The binder covered a mixed surface on the toxin CcdB from Acidobacteriota: a polar loop near the N-terminus, hydrophobic side chains on neighbouring strands, a loop bearing a glutamate, and leucines on the C-terminal helix.

Target sequence: MAQFSVHANPNARSKGEVPYLLDVQSDLMSLLATRVVVPLYRPEGARSQALTRLTPEVRFQGMPLIAMVPEMAGIRGRDLGAAVGELASARKEILQAIDLLLTGF

The binder was a nanobody, with this starting sequence: QVQLVESGGGLVQAGGSLRLSCAASGFTSSINYMNWFRRAPGKEREFVAAINLGIGKTFYTDSVQGRFTISRDHAKNTVSLQMNSLRPEDTAVYYCAARVFEGAGLDSYWGQGTRVTVSA

Predicted starting complex, target first:
Amino acid sequence: MAQFSVHANPNARSKGEVPYLLDVQSDLMSLLATRVVVPLYRPEGARSQALTRLTPEVRFQGMPLIAMVPEMAGIRGRDLGAAVGELASARKEILQAIDLLLTGF
Amino acid sequence: QVQLVESGGGLVQAGGSLRLSCAASGFTSSINYMNWFRRAPGKEREFVAAINLGIGKTFYTDSVQGRFTISRDHAKNTVSLQMNSLRPEDTAVYYCAARVFEGAGLDSYWGQGTRVTVSA
């Protein structure tokens, strides 16, 4: 598992709204049993929850998505399936949103 | 058997206060994120406030910032919304929602709502 790997949301009820999870865990911590993930929402599903800099827009395989950083959570690494892609190109925006979440700046 | 139950709604005069509660029961996984939404008559549901229960951070829509406070009570498995300086435009049905990871699957749950009416 690698930082900024993209994984499918396996839940059929919510994957229409939240198709993916983004792994934001540092690669230096790859031996931990848990990964920190951020849900990637379709814009329609995030419209009422947009918090501007805390919810950056990203593009994954041509799809516009909203990284819902406020909903970040730790999950077991074994529950993540294989990566379906990666978003290393959005590193700056994602890390800035996480810094803002954690420090207020 | 999973349940979110809102309480604390009612009729209040403008400038008054109310405290809403959302009691969660029947969950087998830890709840990661809890929200309050509201729906005014004839309008779409809108976000009000949220708390990330893992890291303890809170979030508010601009129109309630500084007037509303979301908080948690670990002992009662309850999230509350303190609403101060209420205005007639705060009149709505208020819904509690929870975000839960079941493995890597993200689930959402909603309560039935509690009515808040703010009179002039």
């Amino acid at each position: 598992m690698a930082q900024f790997s993209v994984h499918a949301n396996p839940n059929a009820r919510s994957k229409g709204e939240v198709p993916y999870l983004l792994d934001v865990q540092s690669d230096l911590m790859s031996l931990l049993a848990t990964r920190v993930v951020v849900p990637l929402y379709r814009p329609e599903g995030a419209r009422s929850q947009a918090l501007t800099r805390l919810t950056p827009e990203v593009r994954f395989q041509g799809m516009p998505l909203i990284a819902m950083v406020p909903e970040m959570a730790g999950i077991r690494g074994r529950d993540l399936g294989a990566a379906v892609g990666e978003l290393a190109s959005a590193r700056k925006e994602i890390l800035q949103a996480i810094d803002l979440l954690l420090t207020g700046f | 058997q999973v349940q979110l139950v809102e309480s604390g709604g009612g009729l209040v005069q403008a400038g008054g206060s109310l405290r809403l509660s959302c009691a969660a029961s029947g969950f087998t996984s830890s709840i990661n994120y809890m929200n309050w939404f509201r729906r005014a008559p004839g309008k779409e549901r809108e976000f009000v406030a949220a708390i990330n229960l893992g890291i303890g951070k809170t979030f508010y829509t601009d129109s309630v910032q500084g007037r509303f406070t979301i908080s948690r009570d670990h002992a009662k498995n309850t999230v509350s919304l303190q609403m101060n300086s209420l205005r007639p435009e705060d009149t709505a049905v208020y819904y509690c929602a929870a975000r839960v990871f079941e493995g890597a699957g993200l689930d959402s749950y909603w309560g039935q709502g509690t009515r808040v009416t703010v009179s002039a």

All structures and binding changes came from computational prediction, and none was measured. Each trial mutated the template, meaning the best design up to that point, and only improvements were carried forward. Numbering is sequential along each chain rather than by an antibody scheme, and mutated residues are always the binder's.

Trial 1 combined N52->G and F59->Y in CDR2. N52 had hydrogen-bonded to the backbone of target P70 and M72, while F59 lay against target L51, L54, P70 and L101. Placed in the template, the pair shifted predicted binding very unfavorably, leaving no reliable binding mode. Glycine cannot make those side-chain bonds, and tyrosine brings a hydroxyl to a greasy patch, so either could have been responsible.

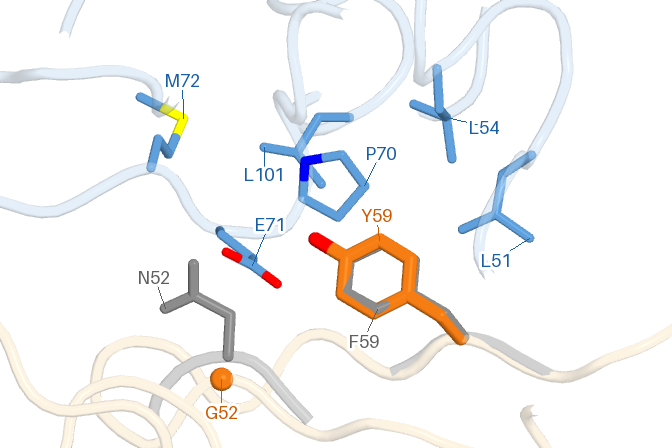
Binder N52->G and F59->Y laid onto the template's pose, with old side chains gray, new ones orange, and target residues including L51, P70 and M72 blue. Dashes in these pictures mark polar contacts in a single prediction; the text follows the consensus of the predictions, so the two can differ.

Trial 2 paired F59->I, at the same leucine-rich patch, with R99->S in CDR3, where arginine had formed a salt bridge with target E71. On this prediction, the mutations would make binding much weaker. The nanobody could not be placed with confidence, perhaps for want of the broad ring, the positive charge or both.

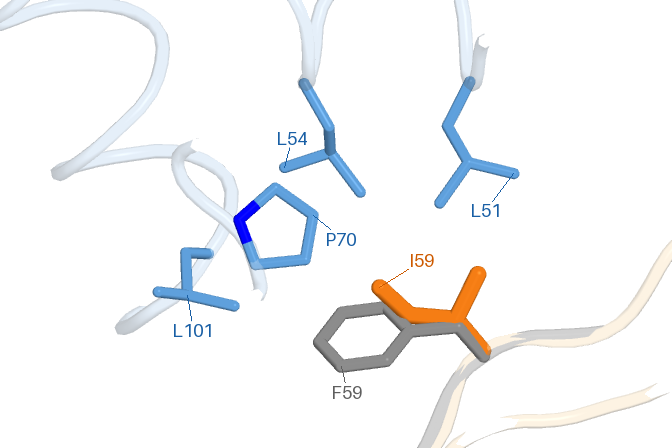
Binder F59->I laid onto the template's pose, beside target L51, L54, P70 and L101.

Trial 3 made I55->L in CDR2 and G105->S in CDR3. I55 had rested on target L101, and G105 had only grazed target N9, P10 and N11. Due to these mutations, the modelled interaction was reinforced, and both entered the template. L55 reached target L102 as well as L101, and S105 hydrogen-bonded to target N11. Elsewhere, binder N32 gained a bond to the backbone of target E71, while binder A104 lost touch with target P10. Better leucine packing and the new polar contacts may each have helped.

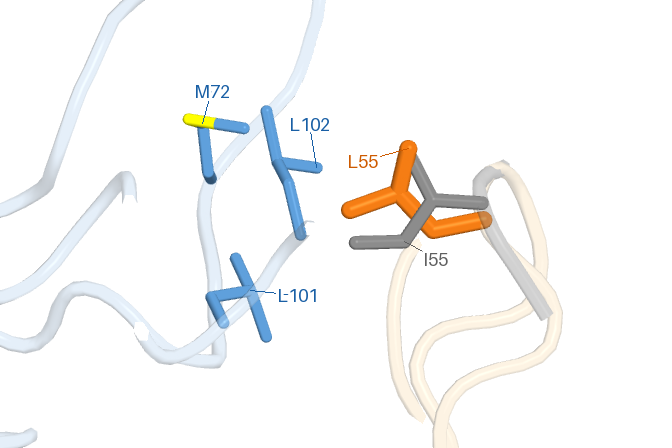
Binder I55->L beside target M72, L101 and L102.

Trial 4 introduced A104->S and D107->N in CDR3. A104 had sat against target D79 and L80, while D107 had a hydrogen bond to target N11 and a salt bridge to target R13. As a result of the pair, predicted affinity decreased sharply, and no dependable complex emerged. Added polarity at the first site or lost charge at the second could explain it.

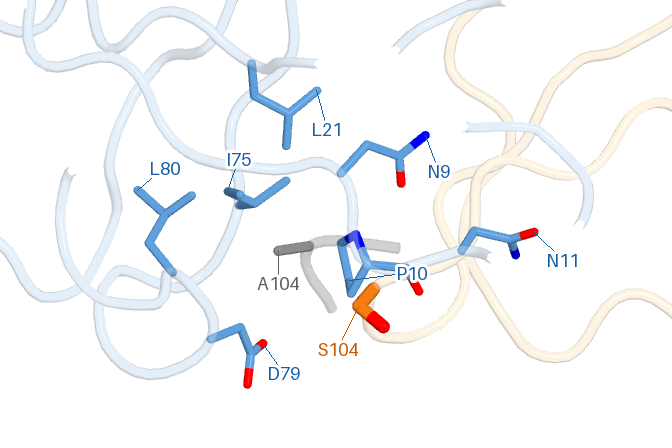
Binder A104->S laid onto the template's pose, near target P10, I75, D79 and L80.

Trial 5 tested K57->M in CDR2 with S105->Q. K57 had leaned on target L101, and S105 had bonded to target N11. In the template, these mutations moved computed binding strongly in the unfavorable direction, and the docking became uncertain. Glutamine may have been too long to sit beside the target loop, though the loss of lysine's amine could also have mattered.

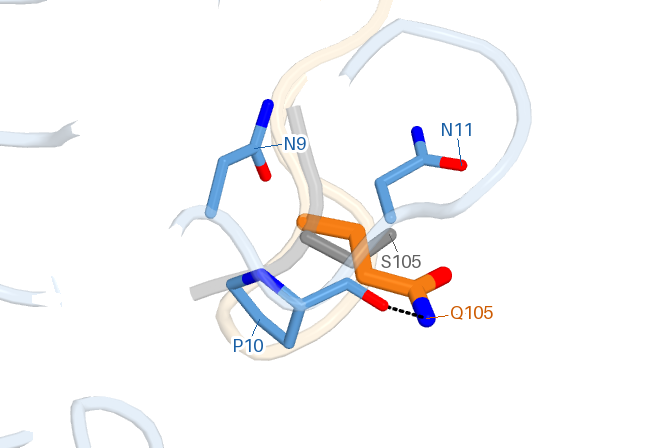
Binder S105->Q beside target N9, P10 and N11.

Trial 6 made R99->K alone. The arginine had hydrogen-bonded to target Y41 and lain against target E71 in a salt bridge. The prediction was that lysine would make binding far weaker, with no trustworthy arrangement of the chains. Positive charge alone was apparently not enough among this template's side chains, where arginine's reach or broader bonding group may have counted.

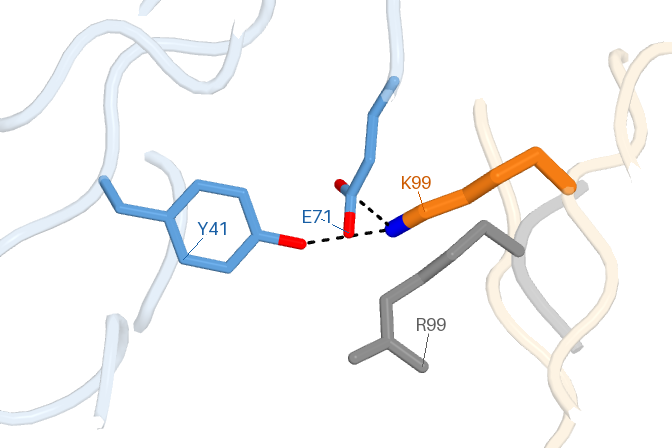
Binder R99->K beside target Y41 and E71.

Trial 7 made D107->E, lengthening the acid that had engaged target N11 and R13. Due to this mutation, the modelled interaction was severely undermined, and its geometry was left unresolved. The charge was unchanged, so the extra methylene probably put the carboxylate in a poor position for the loop.

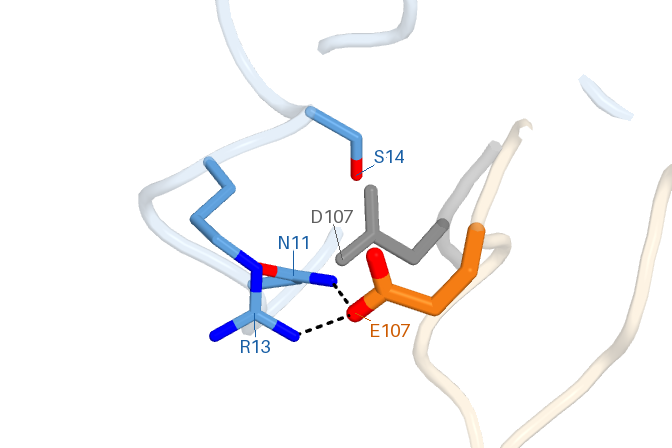
Binder D107->E beside target N11, R13 and S14.

Trial 8 joined F59->Y with S105->R. F59 had covered target L51, L54, P70 and L101, and S105 had bonded to target N11. Expected affinity fell steeply as a result, and no credible placement remained. A hydroxyl among leucines and a bulky cation near target R13 were both plausible causes, but neither was tested alone.

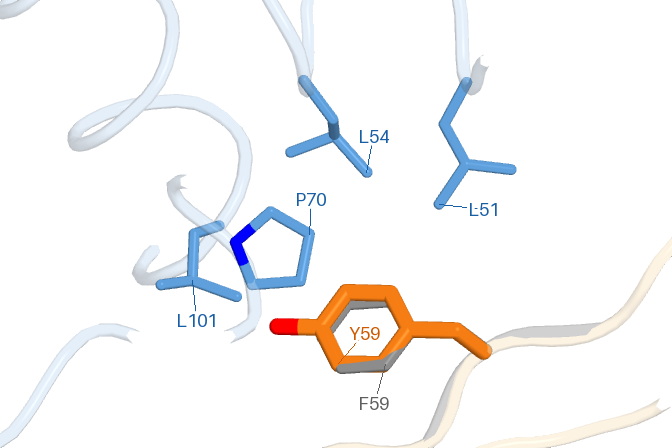
Binder F59->Y laid onto the template's pose, beside target L51, L54, P70 and L101.

Trial 9 took A104->S by itself, at the contact with target D79 and L80. Placed in the template, it shifted predicted binding very unfavorably and gave no reliable complex. This mutation was therefore enough to account for trial 4. The alanine methyl likely suited a snug, largely nonpolar spot where a hydroxyl would shed water without finding a good partner.

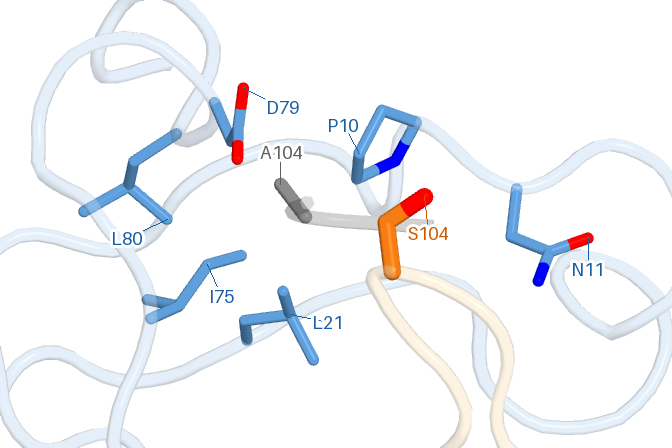
Binder A104->S near target L21, I75, D79 and L80.

Trial 10 made L106->H in CDR3. The leucine side chain had nestled against target V18 and P39, while its backbone bonded to target N9 and S14. On this prediction, histidine would make binding much weaker. No contacts could be assigned with confidence, but the small polar ring was probably a poor partner for valine and proline.

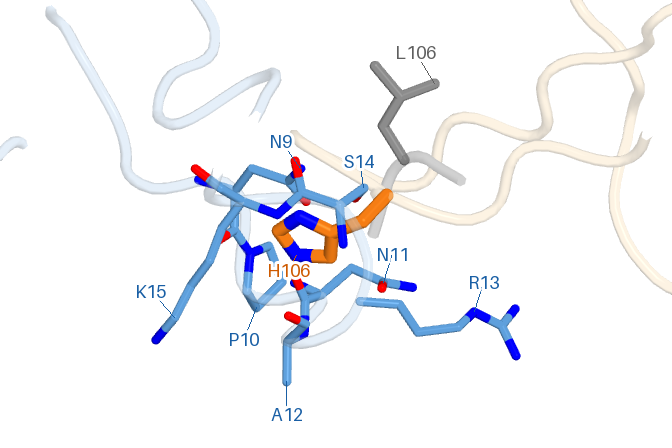
Binder L106->H laid onto the template's pose, along target residues N9 to K15.

Trial 11 combined K57->R, at the contact with target L101, and D107->N, opposite target N11 and R13. Due to the pair, the computed interaction was badly undermined, with no settled binding mode. Losing the salt bridge was a plausible cause, although the bulkier arginine could not be ruled out.

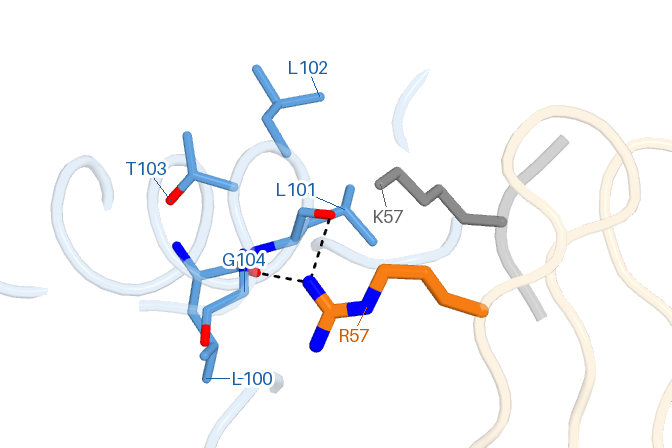
Binder K57->R beside target residues L100 to G104.

Trial 12 made L106->Y, replacing the leucine that lay on target V18 and P39. As a result, predicted affinity increased, and Y106 joined the template. Tyrosine kept that packing and the backbone bonds to target N9 and S14, and added a hydrogen bond to target E71. Binder R99 no longer packed against that glutamate but kept its salt bridge. Unlike histidine, tyrosine seemed able to cover the hydrophobic patch while delivering a polar tip beyond it.

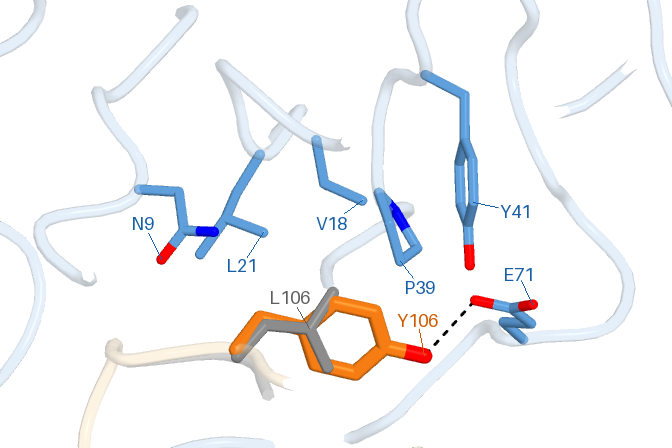
Binder L106->Y among target V18, P39, Y41 and E71.

Trial 13 returned to R99->K. The arginine now had salt bridges to target E17 and E71, and both touched and hydrogen-bonded to target Y41. Placed in this template, lysine shifted predicted binding favorably and was kept. K99 paired with target E71 and hydrogen-bonded to target Y41 and Q49, while binder D107 traded its hydrogen bond to target N11 for contact with target S14. Only Y106 distinguished this variant from that of trial 6, so the tyrosine, which shared target E71 with the lysine, may have changed what fitted there.

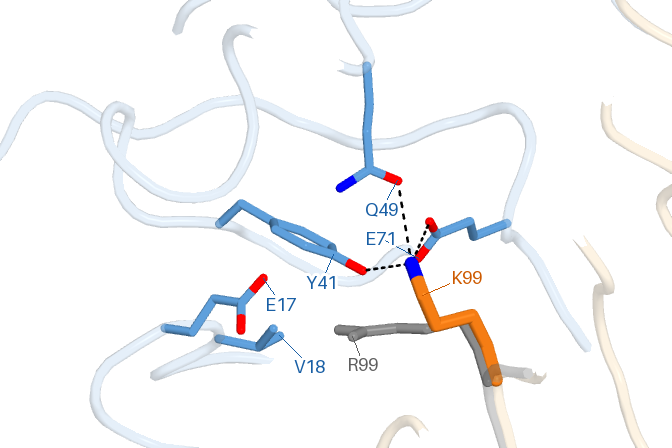
Binder R99->K among target E17, Y41, Q49 and E71.

Trial 14 paired Y33->F in CDR1 with K99->I. Y33 had lain over target P70 and E71, and K99 had linked target Y41, Q49 and E71. By this prediction, the two would make binding far weaker, and the nanobody's position became doubtful. Isoleucine can make none of lysine's polar bonds, which offered a likely reason, though the missing tyrosine hydroxyl may have contributed.

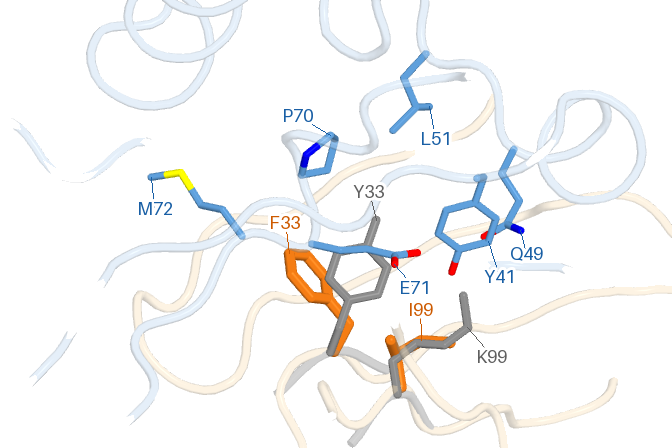
Binder Y33->F and K99->I laid onto the template's pose, near target Y41, Q49, P70 and E71.

Trial 15 made Y106->I and Y109->F in CDR3. Y106 had contacted target V18, P39 and Y41 and bonded to target E71, whereas Y109 only brushed target R13. Owing to these mutations, the modelled interaction was greatly undermined, and no convincing complex formed. A short, branched isoleucine probably could not stand in for the ring and its hydroxyl, but its effect was not separated from that of Y109->F.

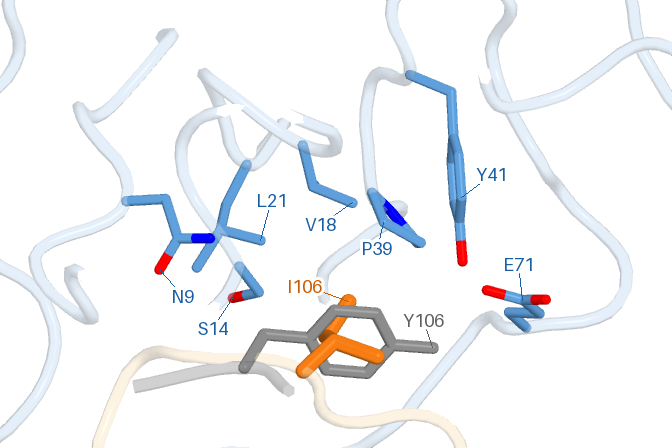
Binder Y106->I among target V18, P39, Y41 and E71.

Trial 16 made D107->L. The aspartate had touched target N11 and S14 and formed a salt bridge with target R13. As a result of the mutation, computed affinity decreased. Leucine kept only the N11 contact, and binder K57 lost its bond to the backbone of target L102. Gains elsewhere, including a salt bridge from binder K99 to target E17, apparently did not make up for the losses.

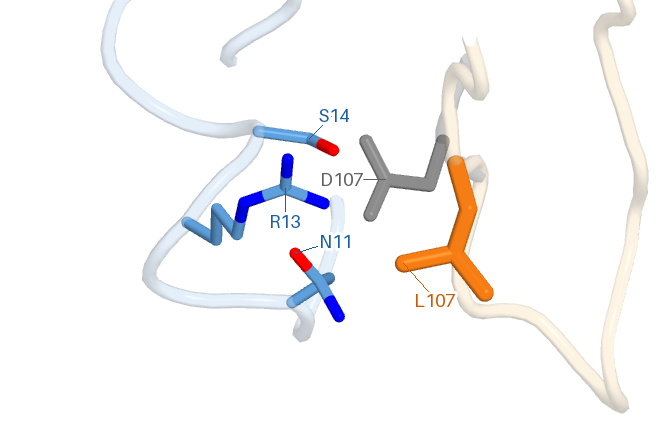
Binder D107->L beside target N11, R13 and S14.

Trial 17 made Y109->R, where tyrosine had only skimmed target R13. Placed in the template, it shifted expected binding very unfavorably, leaving the docking uncertain. So slight a contact did not explain the size of the effect, although repulsion between the arginines was possible.

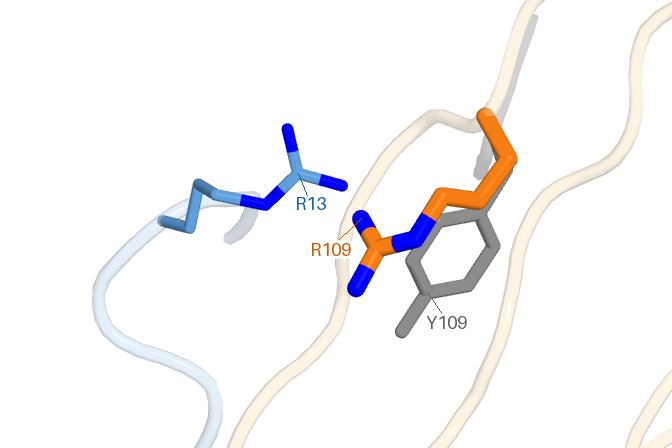
Binder Y109->R laid onto the template's pose, beside target R13.

Trial 18 revisited D107->E, with the aspartate now against target N11 and S14 and still paired with target R13. On this prediction, glutamate would make binding much weaker. It touched and hydrogen-bonded to target N11 but made no salt bridge, and the backbone bond between binder S108 and target R13 disappeared, as did the bond from binder K57 to target L102. Glutamate fared worse than leucine had, suggesting that a misplaced charge cost more here than an absent one.

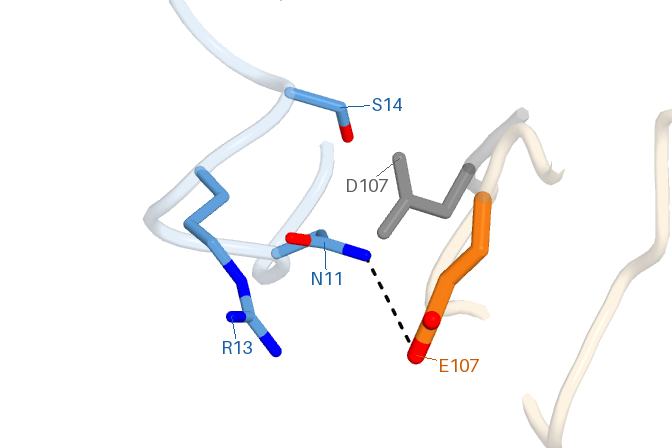
Binder D107->E beside target N11, R13 and S14.

The best design overall came from trial 13. It carried I55->L, R99->K, G105->S and L106->Y, and its predicted binding was far better than that of the start.

Final sequence: QVQLVESGGGLVQAGGSLRLSCAASGFTSSINYMNWFRRAPGKEREFVAAINLGLGKTFYTDSVQGRFTISRDHAKNTVSLQMNSLRPEDTAVYYCAAKVFEGASYDSYWGQGTRVTVSA

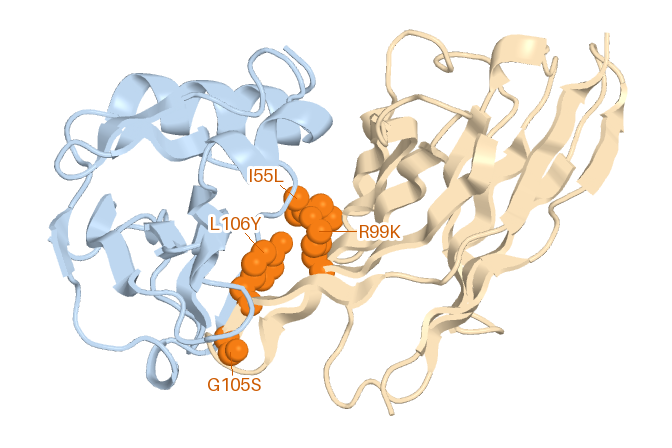
The whole final complex, with the target pale blue, the binder pale orange and the side chains that differ from the start as orange spheres.

The predictions favored a binder whose CDR3 matched both the polar and the greasy parts of this surface. They preferred tyrosine at 106, spanning target V18, P39 and Y41 to reach E71, along with a small nonpolar alanine at 104 and a short acid at 107 for target R13. Position 99 suited a cation facing target E71: arginine alongside binder L106, but lysine alongside Y106. Leucine at 55 against the target's C-terminal helix and serine at 105 beside target N11 were favored as a pair. The best design also kept binder F59 and F101 on hydrophobic patches, Y33 over target P70, and N52 and K57 bonded to the target backbone, though none of these was varied alone.

The predictions argued against serine at 104, histidine at 106, glutamate or leucine at 107, and arginine at 109. Even conservative swaps could carry a large predicted cost, and the effect of one could reverse when a neighbouring side chain changed.